An antibody Fv against the abortive infection protein-like C-terminal domain-containing protein of Micrococcales

The starting design was an antibody Fv, its heavy (HC) and light (LC) chains set against a largely helical site on this target.

Target sequence: MGNRCVGVLEALSAHVYDPAVHCPPGATVPPVDRTDIRIGAYIDQRLPGKSNEELRGLTKKASALSHKMKHSPKADRTTTGITADAVILLANILRRLEDG

Starting design: VH: DVQLQESGPSLVKPSQTLSLTCSVTGDDITLFGWSWIRKFPGNRLEYMGYVEFDGDTSYNPSLKSRISITRDTSKNQYYLDLNSVTTEDTATYYCANNKLSYWGQGTLVTVSA VL: DIVLTQSPATLSVTPGNSVSLSCRASQSVEDNLHWYQQKSHESPRLLIKFGKYPMSGIPSRFSGSGSGTDFTLSINSVETEDFGMYFCQQKYSSNRTFGGGTKLEIK

The two are predicted to dock like this:
Amino acid sequence: MGNRCVGVLEALSAHVYDPAVHCPPGATVPPVDRTDIRIGAYIDQRLPGKSNEELRGLTKKASALSHKMKHSPKADRTTTGITADAVILLANILRRLEDG
Amino acid sequence: DVQLQESGPSLVKPSQTLSLTCSVTGDDITLFGWSWIRKFPGNRLEYMGYVEFDGDTSYNPSLKSRISITRDTSKNQYYLDLNSVTTEDTATYYCANNKLSYWGQGTLVTVSA
Amino acid sequence: DIVLTQSPATLSVTPGNSVSLSCRASQSVEDNLHWYQQKSHESPRLLIKFGKYPMSGIPSRFSGSGSGTDFTLSINSVETEDFGMYFCQQKYSSNRTFGGGTKLEIK
């Protein structure tokens, strides 16, 4: 489950991340496999301010959980299922933001 | 790369339904959402409506329920139906992704008796 | 509805000079305002997204600024290929709207 989520997150990151928008001047562009960093930067740009604090936080935590499973794929069935659900939520959040 | 192509009639009679197809290649239409935009004589653009990745739609209120946007995910196509057309619906019709970064070439539809 | 008012409607310029095009929104659209160019017989082309970020491949003479209600597209040292229509467009509301356009033409 964690390994299957890596390809989805990399594909989503590639659709939404634009270094010209999301990488500060002078900063190093994050590697393509650091989807947590890339998606986080996208979310900071798309969901700014205090009024979006909860949604931004939810999205970043879903991204962090998915990244953690990439590097520690051994987990019980319940945790693996919850992580897959979080990836689906993250994917839908990103798709709604790109459509809006 | 993503490519979009409009197809459908170039001439429609008043009171009929204008039906257009957008064929999308290079991306799966269920990943993100898709729009219809038209350009009137005189260079005015109107955002007609869109369908989201999950099939939900949003329409320009000025089209007063005359508009329907649907899709066929098995053909990777989405559609515009505009009912009860008048000569004021004469325009160039574009399909585009919701980000508006990819556009079809546009198709001129004339509504004339 | 969020009304986008573009001014001037027509802007005549000698190539080499710089211009600014205005787009004003009837209410705040935050940064969800985008600029398009449409040359004769072509489809619109996204130039600037989110008020200030040029799309890949857009010449550096194009820049955007503003947020909220007042936005500006600037073209430094206009070239002959730049003549055509310029539109702003907002995605802040579900009823997405375009401005009326500015025609950039040779003086």

All structures and binding effects described here were computed, and none was measured. Numbering runs sequentially along each chain, without an antibody numbering scheme. Residues marked HC or LC are the binder's, and unmarked ones are the target's.

The heavy chain lay along the target's C-terminal helix. Its first CDR loop made backbone hydrogen bonds to Arg95 and Asp99, while HC Phe32 packed against His15, Arg95 and Glu98. HC Glu52 and HC Asp54 formed salt bridges with Arg96, and HC Lys99 formed one with Glu98. The light chain reached Asp18, Val21, Arg46 and the backbone of Asp99 and Gly100.

The first round made HC p.Asn98Thr in CDR-H3, where the asparagine only grazed Asp99. In the prediction, the substitution seemed to leave affinity intact, and the starting sequence remained the working design. The threonine hydrogen-bonded to Asp99, and HC Lys99 reached the backbone of His15. Such bonds may repay little more than the cost of displacing water.

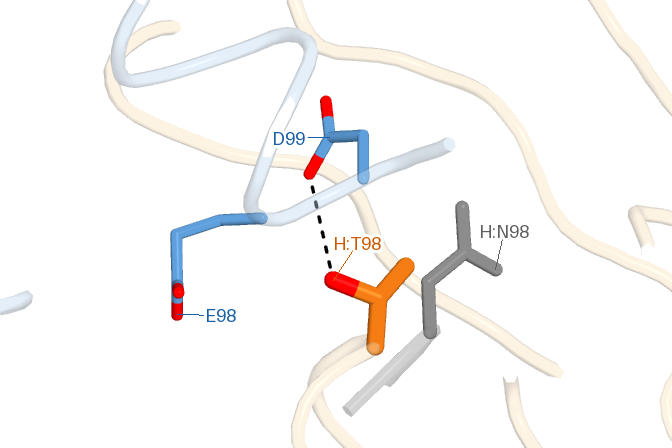
HC p.Asn98Thr beside Glu98 and Asp99, with the old side chain gray, the new one orange and target residues blue. These views use one predicted model apiece and draw its polar contacts as dashes; the discussion ignores those that don't recur across predictions.

LC p.Tyr53Phe removed the hydroxyl from a CDR-L2 ring that rested on Val21. Introduced into the binder, it gave a predicted affinity that was essentially conserved, and it was not kept. The phenylalanine lay against Ala20 and Val21, suggesting that this nonpolar patch had little use for the hydroxyl.

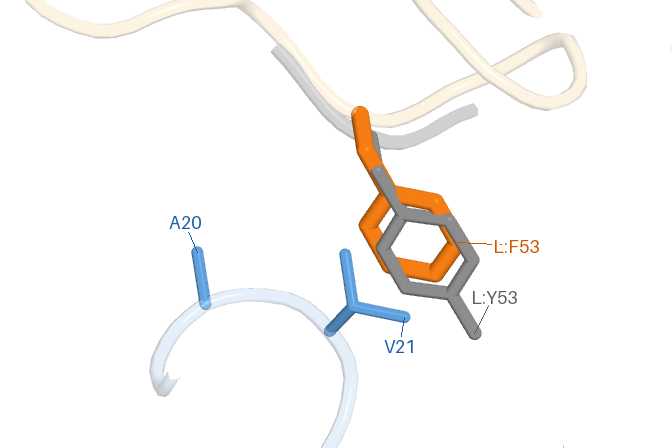
LC p.Tyr53Phe with Ala20 and Val21.

LC p.Tyr53Leu then replaced the same ring on Val21 with a branched aliphatic group. As a result, computed affinity was neither appreciably gained nor lost, so the tyrosine stayed. The leucine left Val21 and merely brushed Gln45. The salt bridge from LC Lys49 to Asp18 lapsed, while HC Asp27 found a hydrogen bond to His15. The ring was apparently dispensable, although gains elsewhere may have masked its loss.

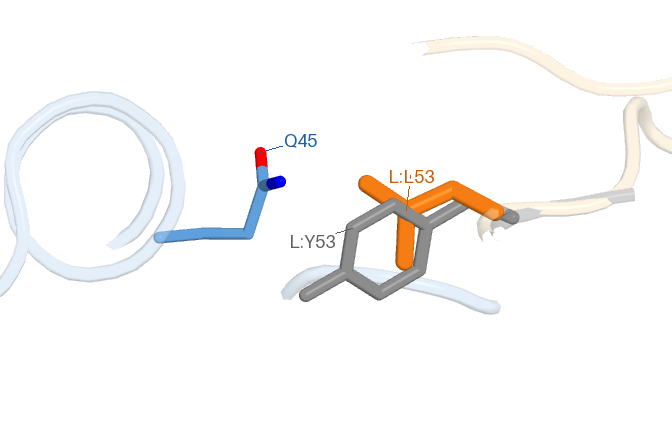
LC p.Tyr53Leu near Gln45, with the old binder laid onto the new pose.

HC p.Glu52Arg reversed the charge of a CDR-H2 residue that formed a salt bridge with Arg96. The predicted result was a large improvement, and this became the working design. The arginine sat close to the like charge of Arg96, but packed on Asp99 and hydrogen-bonded to the backbone of Gly100. HC Tyr50 gained a bond to the Asp99 backbone, and HC Asp27 engaged His15. The salt bridges of HC Asp54 and HC Lys99 were lost. A long, positive hydrogen-bond donor probably suited the acidic end of the target well enough to outweigh those costs.

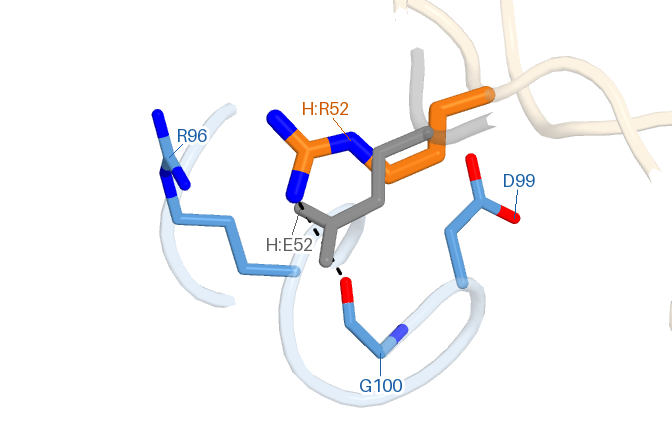
HC p.Glu52Arg with Arg96, Asp99 and Gly100.

HC p.Phe32Tyr added a hydroxyl to the CDR-H1 ring that now nestled among Leu12, His15, Val16, Arg95 and Glu98. With it, the modelled hold on the target loosened sharply, and the phenylalanine was retained. The tyrosine packed only on His15, while HC Asp27 lost His15 and HC Thr30 lost its backbone bond to Arg95. The pocket between the helices probably lacked room or a polar partner for the hydroxyl, which disturbed the surrounding loop.

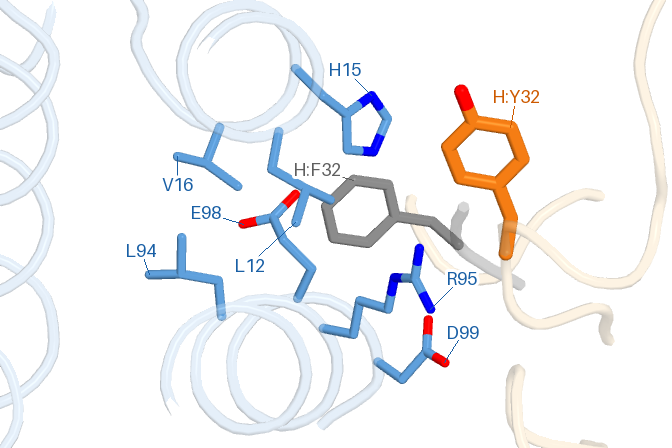
HC p.Phe32Tyr among Leu12, His15, Val16, Leu94, Arg95, Glu98 and Asp99.

HC p.Arg52Thr put a short, neutral residue in place of the arginine that touched Asp99 and Gly100. Once it was made, the predicted interaction was undermined, and the arginine stayed. The threonine still packed on Asp99 but made no bond to Gly100, and HC Tyr50 lost the Asp99 backbone. The salt bridge from HC Asp54 to Arg96 returned, apparently without making up the difference.

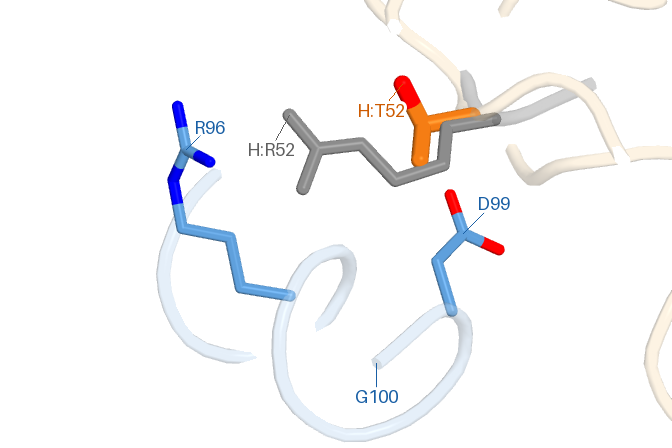
HC p.Arg52Thr with Arg96, Asp99 and Gly100.

HC p.Arg52Tyr exchanged that same arginine, on Asp99 and Gly100, for an aromatic residue. It seemed to diminish affinity in the model and was set aside. Like threonine, the tyrosine packed on Asp99 without bonding to Gly100. Since neither a small nor a bulky neutral residue matched arginine, its advantage probably lay in combining reach with a charged donor group.

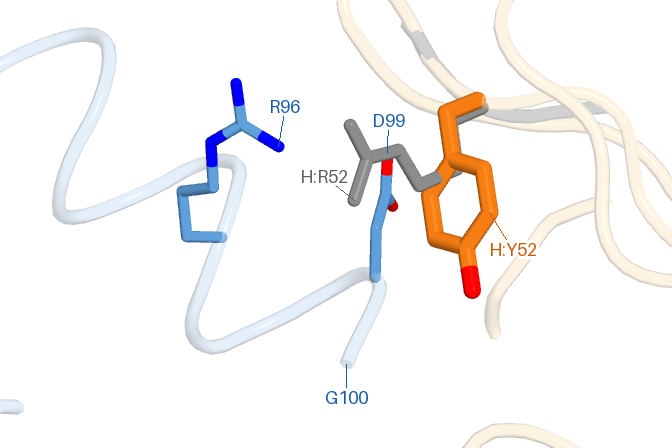
HC p.Arg52Tyr with Arg96, Asp99 and Gly100.

The next round combined HC p.Leu31Asn + p.Tyr50Asn. The leucine bonded to Arg95 through its backbone, and the tyrosine bonded to the backbone of Asp99. Introduced together, the substitutions gave a computed affinity that was compromised, and neither was kept. HC Asn31 preserved the backbone bond, but HC Asn50 had no lasting contact, and HC Asp27 and HC Thr30 lost their contacts with His15 and Arg95. The shorter side chain at HC 50 may have fallen out of reach, though the two effects could not be separated.

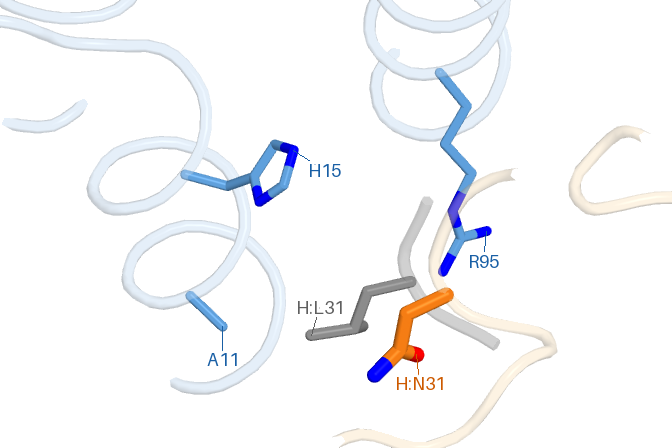
HC p.Leu31Asn with Ala11, His15 and Arg95.

LC p.Asp31Thr removed a negative charge from CDR-L1, where the aspartate just skimmed Gln45. Predicted affinity was neither gained nor lost to any real degree, and the working design stood. The threonine made no persistent contact, as might be expected at the rim of the interface.

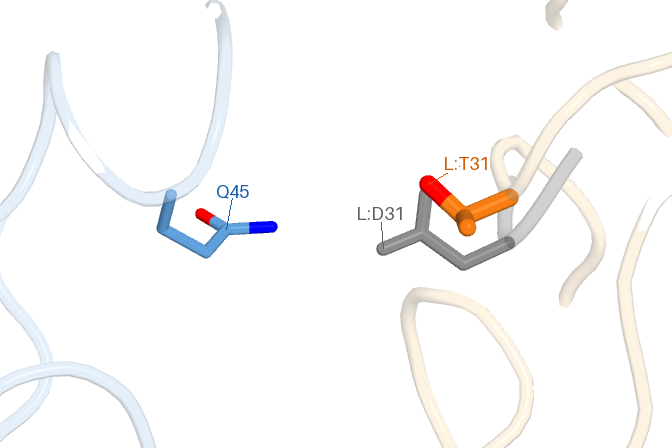
LC p.Asp31Thr near Gln45.

HC p.Leu31Tyr enlarged a CDR-H1 residue whose contact was its backbone bond to Arg95. The computed outcome was an improvement, and the substitution was carried forward. The tyrosine kept that bond and spread across Val8, Ala11, Leu12 and His15, while HC Asn98 gained a bond to the Glu98 backbone. The broad ring probably covered a mostly nonpolar helix face that leucine had left unused.

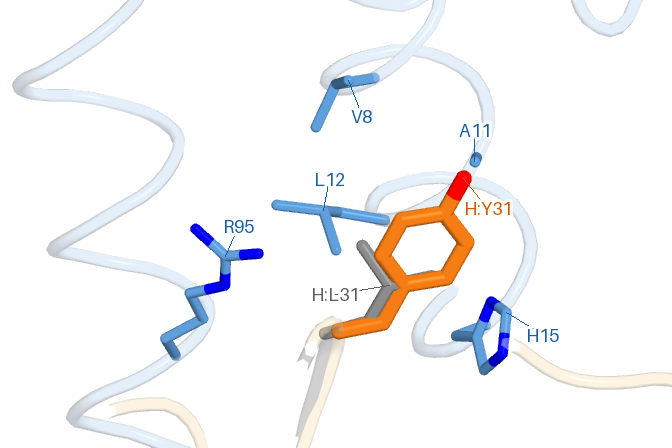
HC p.Leu31Tyr with Val8, Ala11, Leu12, His15 and Arg95.

LC p.Tyr53Arg brought a positive charge to the position whose ring lay on Val21. With this substitution, the predicted grip on the target loosened greatly, and it was discarded. The arginine still packed on Val21, but LC Lys49 no longer packed on Asp18, nor HC Asp27 and HC Tyr31 on His15. Because phenylalanine and leucine had been tolerated, the likely difficulty was charge on a nonpolar patch, perhaps aggravated by nearby LC Lys49.

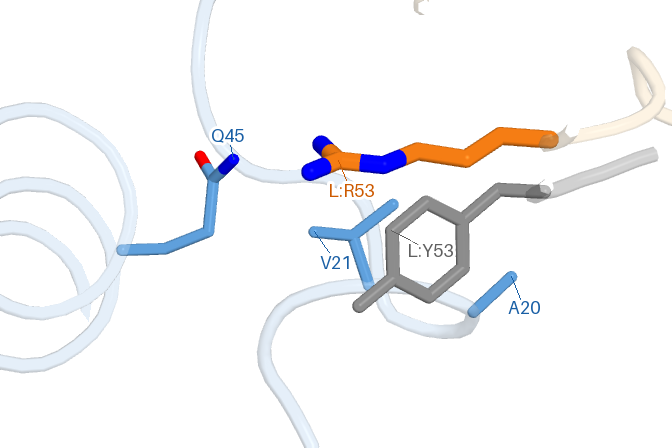
LC p.Tyr53Arg with Ala20, Val21 and Gln45.

HC p.Tyr31Val + p.Arg52Tyr replaced both the ring lying along the helix from Val8 to His15 and the arginine at Asp99 and Gly100. Once these substitutions were made, the modelled interaction was severely undermined, and the working design was left as it was. The valine kept only the backbone bond to Arg95, and HC Tyr52 again missed Gly100. HC p.Arg52Tyr alone had cost less in an earlier background, so losing the ring probably added to the damage.

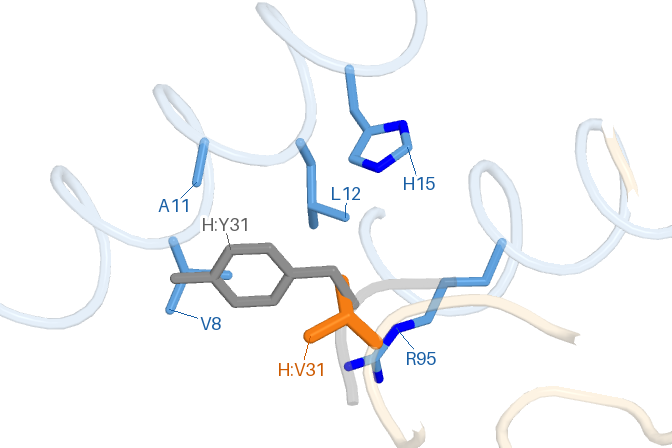
HC p.Tyr31Val with Val8, Ala11, Leu12, His15 and Arg95.

LC p.Asp31Asn turned the aspartate at the edge of Gln45 into its neutral amide. It seemed to leave computed affinity intact and was not adopted. The asparagine touched Gln45 just as lightly. Together with the threonine result, this suggested that the charge here mattered little.

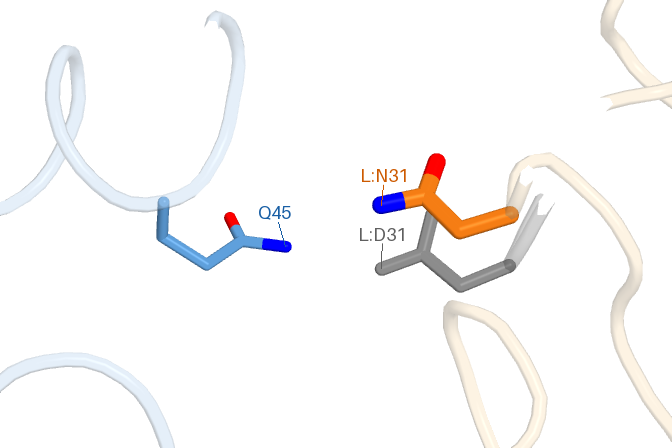
LC p.Asp31Asn near Gln45.

HC p.Thr57Ala + LC p.Lys49Arg changed a CDR-H2 threonine with no stable target contact and a framework lysine that packed on Asp18 and formed a salt bridge with it. Introduced into the binder, the pair gave an improved predicted affinity, and both entered the working design. The alanine made no lasting contact either, whereas the arginine kept the salt bridge and packed on Val21. LC Phe50 also reached Val21 and HC Phe32 reached Leu94, although LC Arg96 lost its bond to the Asp99 backbone. The broader arginine was a plausible contributor, but neither substitution was tested alone.

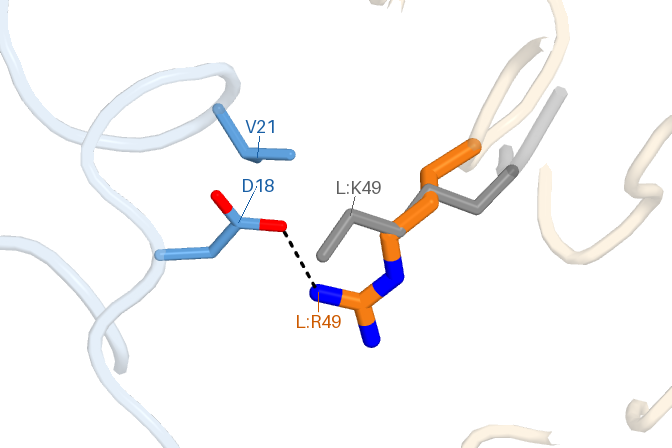
LC p.Lys49Arg with Asp18 and Val21.

HC p.Tyr31Arg put a flexible, charged side chain in place of the ring on Ala11, Leu12 and His15. As a result, much predicted affinity was lost, and the tyrosine was retained. The arginine kept only the backbone bond to Arg95, while HC Asp27 and HC Thr30 lost their contacts with His15 and Arg95. Length evidently could not stand in for a flat ring on this helix face.

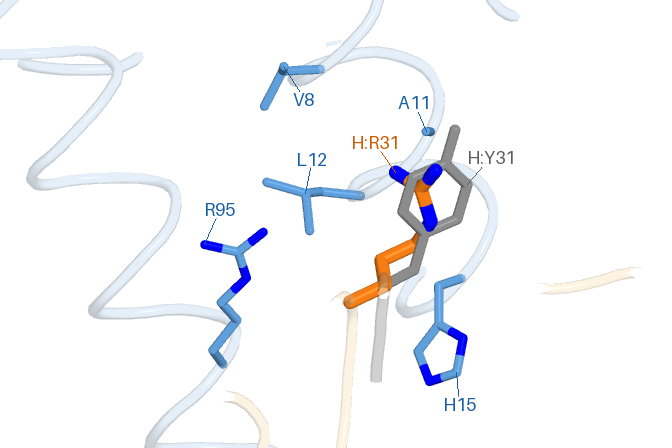
HC p.Tyr31Arg with Val8, Ala11, Leu12, His15 and Arg95.

The best design overall carried HC p.Leu31Tyr + p.Glu52Arg + p.Thr57Ala + LC p.Lys49Arg. It was predicted to bind far better than the starting design, with a confidently modelled interface.

Final design: VH: DVQLQESGPSLVKPSQTLSLTCSVTGDDITYFGWSWIRKFPGNRLEYMGYVRFDGDASYNPSLKSRISITRDTSKNQYYLDLNSVTTEDTATYYCANNKLSYWGQGTLVTVSA VL: DIVLTQSPATLSVTPGNSVSLSCRASQSVEDNLHWYQQKSHESPRLLIRFGKYPMSGIPSRFSGSGSGTDFTLSINSVETEDFGMYFCQQKYSSNRTFGGGTKLEIK

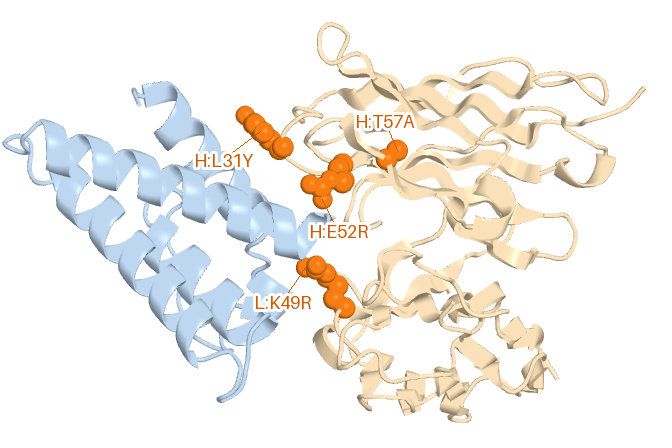
The whole final complex, with the target pale blue, the binder pale orange and side chains that differ from the start shown as orange spheres.

Overall, the predictions favored a binder that gripped the target's helices with aromatic rings and met its C-terminal end with hydrogen-bond donors. They favored tyrosine at HC 31 over Ala11, Leu12 and His15, and phenylalanine at HC 32 in the pocket lined by Leu12, Val16 and Leu94, with the loop's backbone bonded to Arg95 and Asp99. At HC 52 they preferred arginine reaching Gly100, even at the price of salt bridges to Arg96, accompanied by HC Tyr50 on the Asp99 backbone. On the light chain, a positive residue at LC 49 paired with Asp18, with arginine favored as part of a double substitution. LC 53 accepted uncharged aromatic or aliphatic residues, and LC 31 tolerated the small polar ones tried. The predictions argued against a hydroxyl on the HC 32 ring, glutamate or the neutral replacements tried at HC 52, and arginine at HC 31 or LC 53, where the target offered mostly nonpolar surface.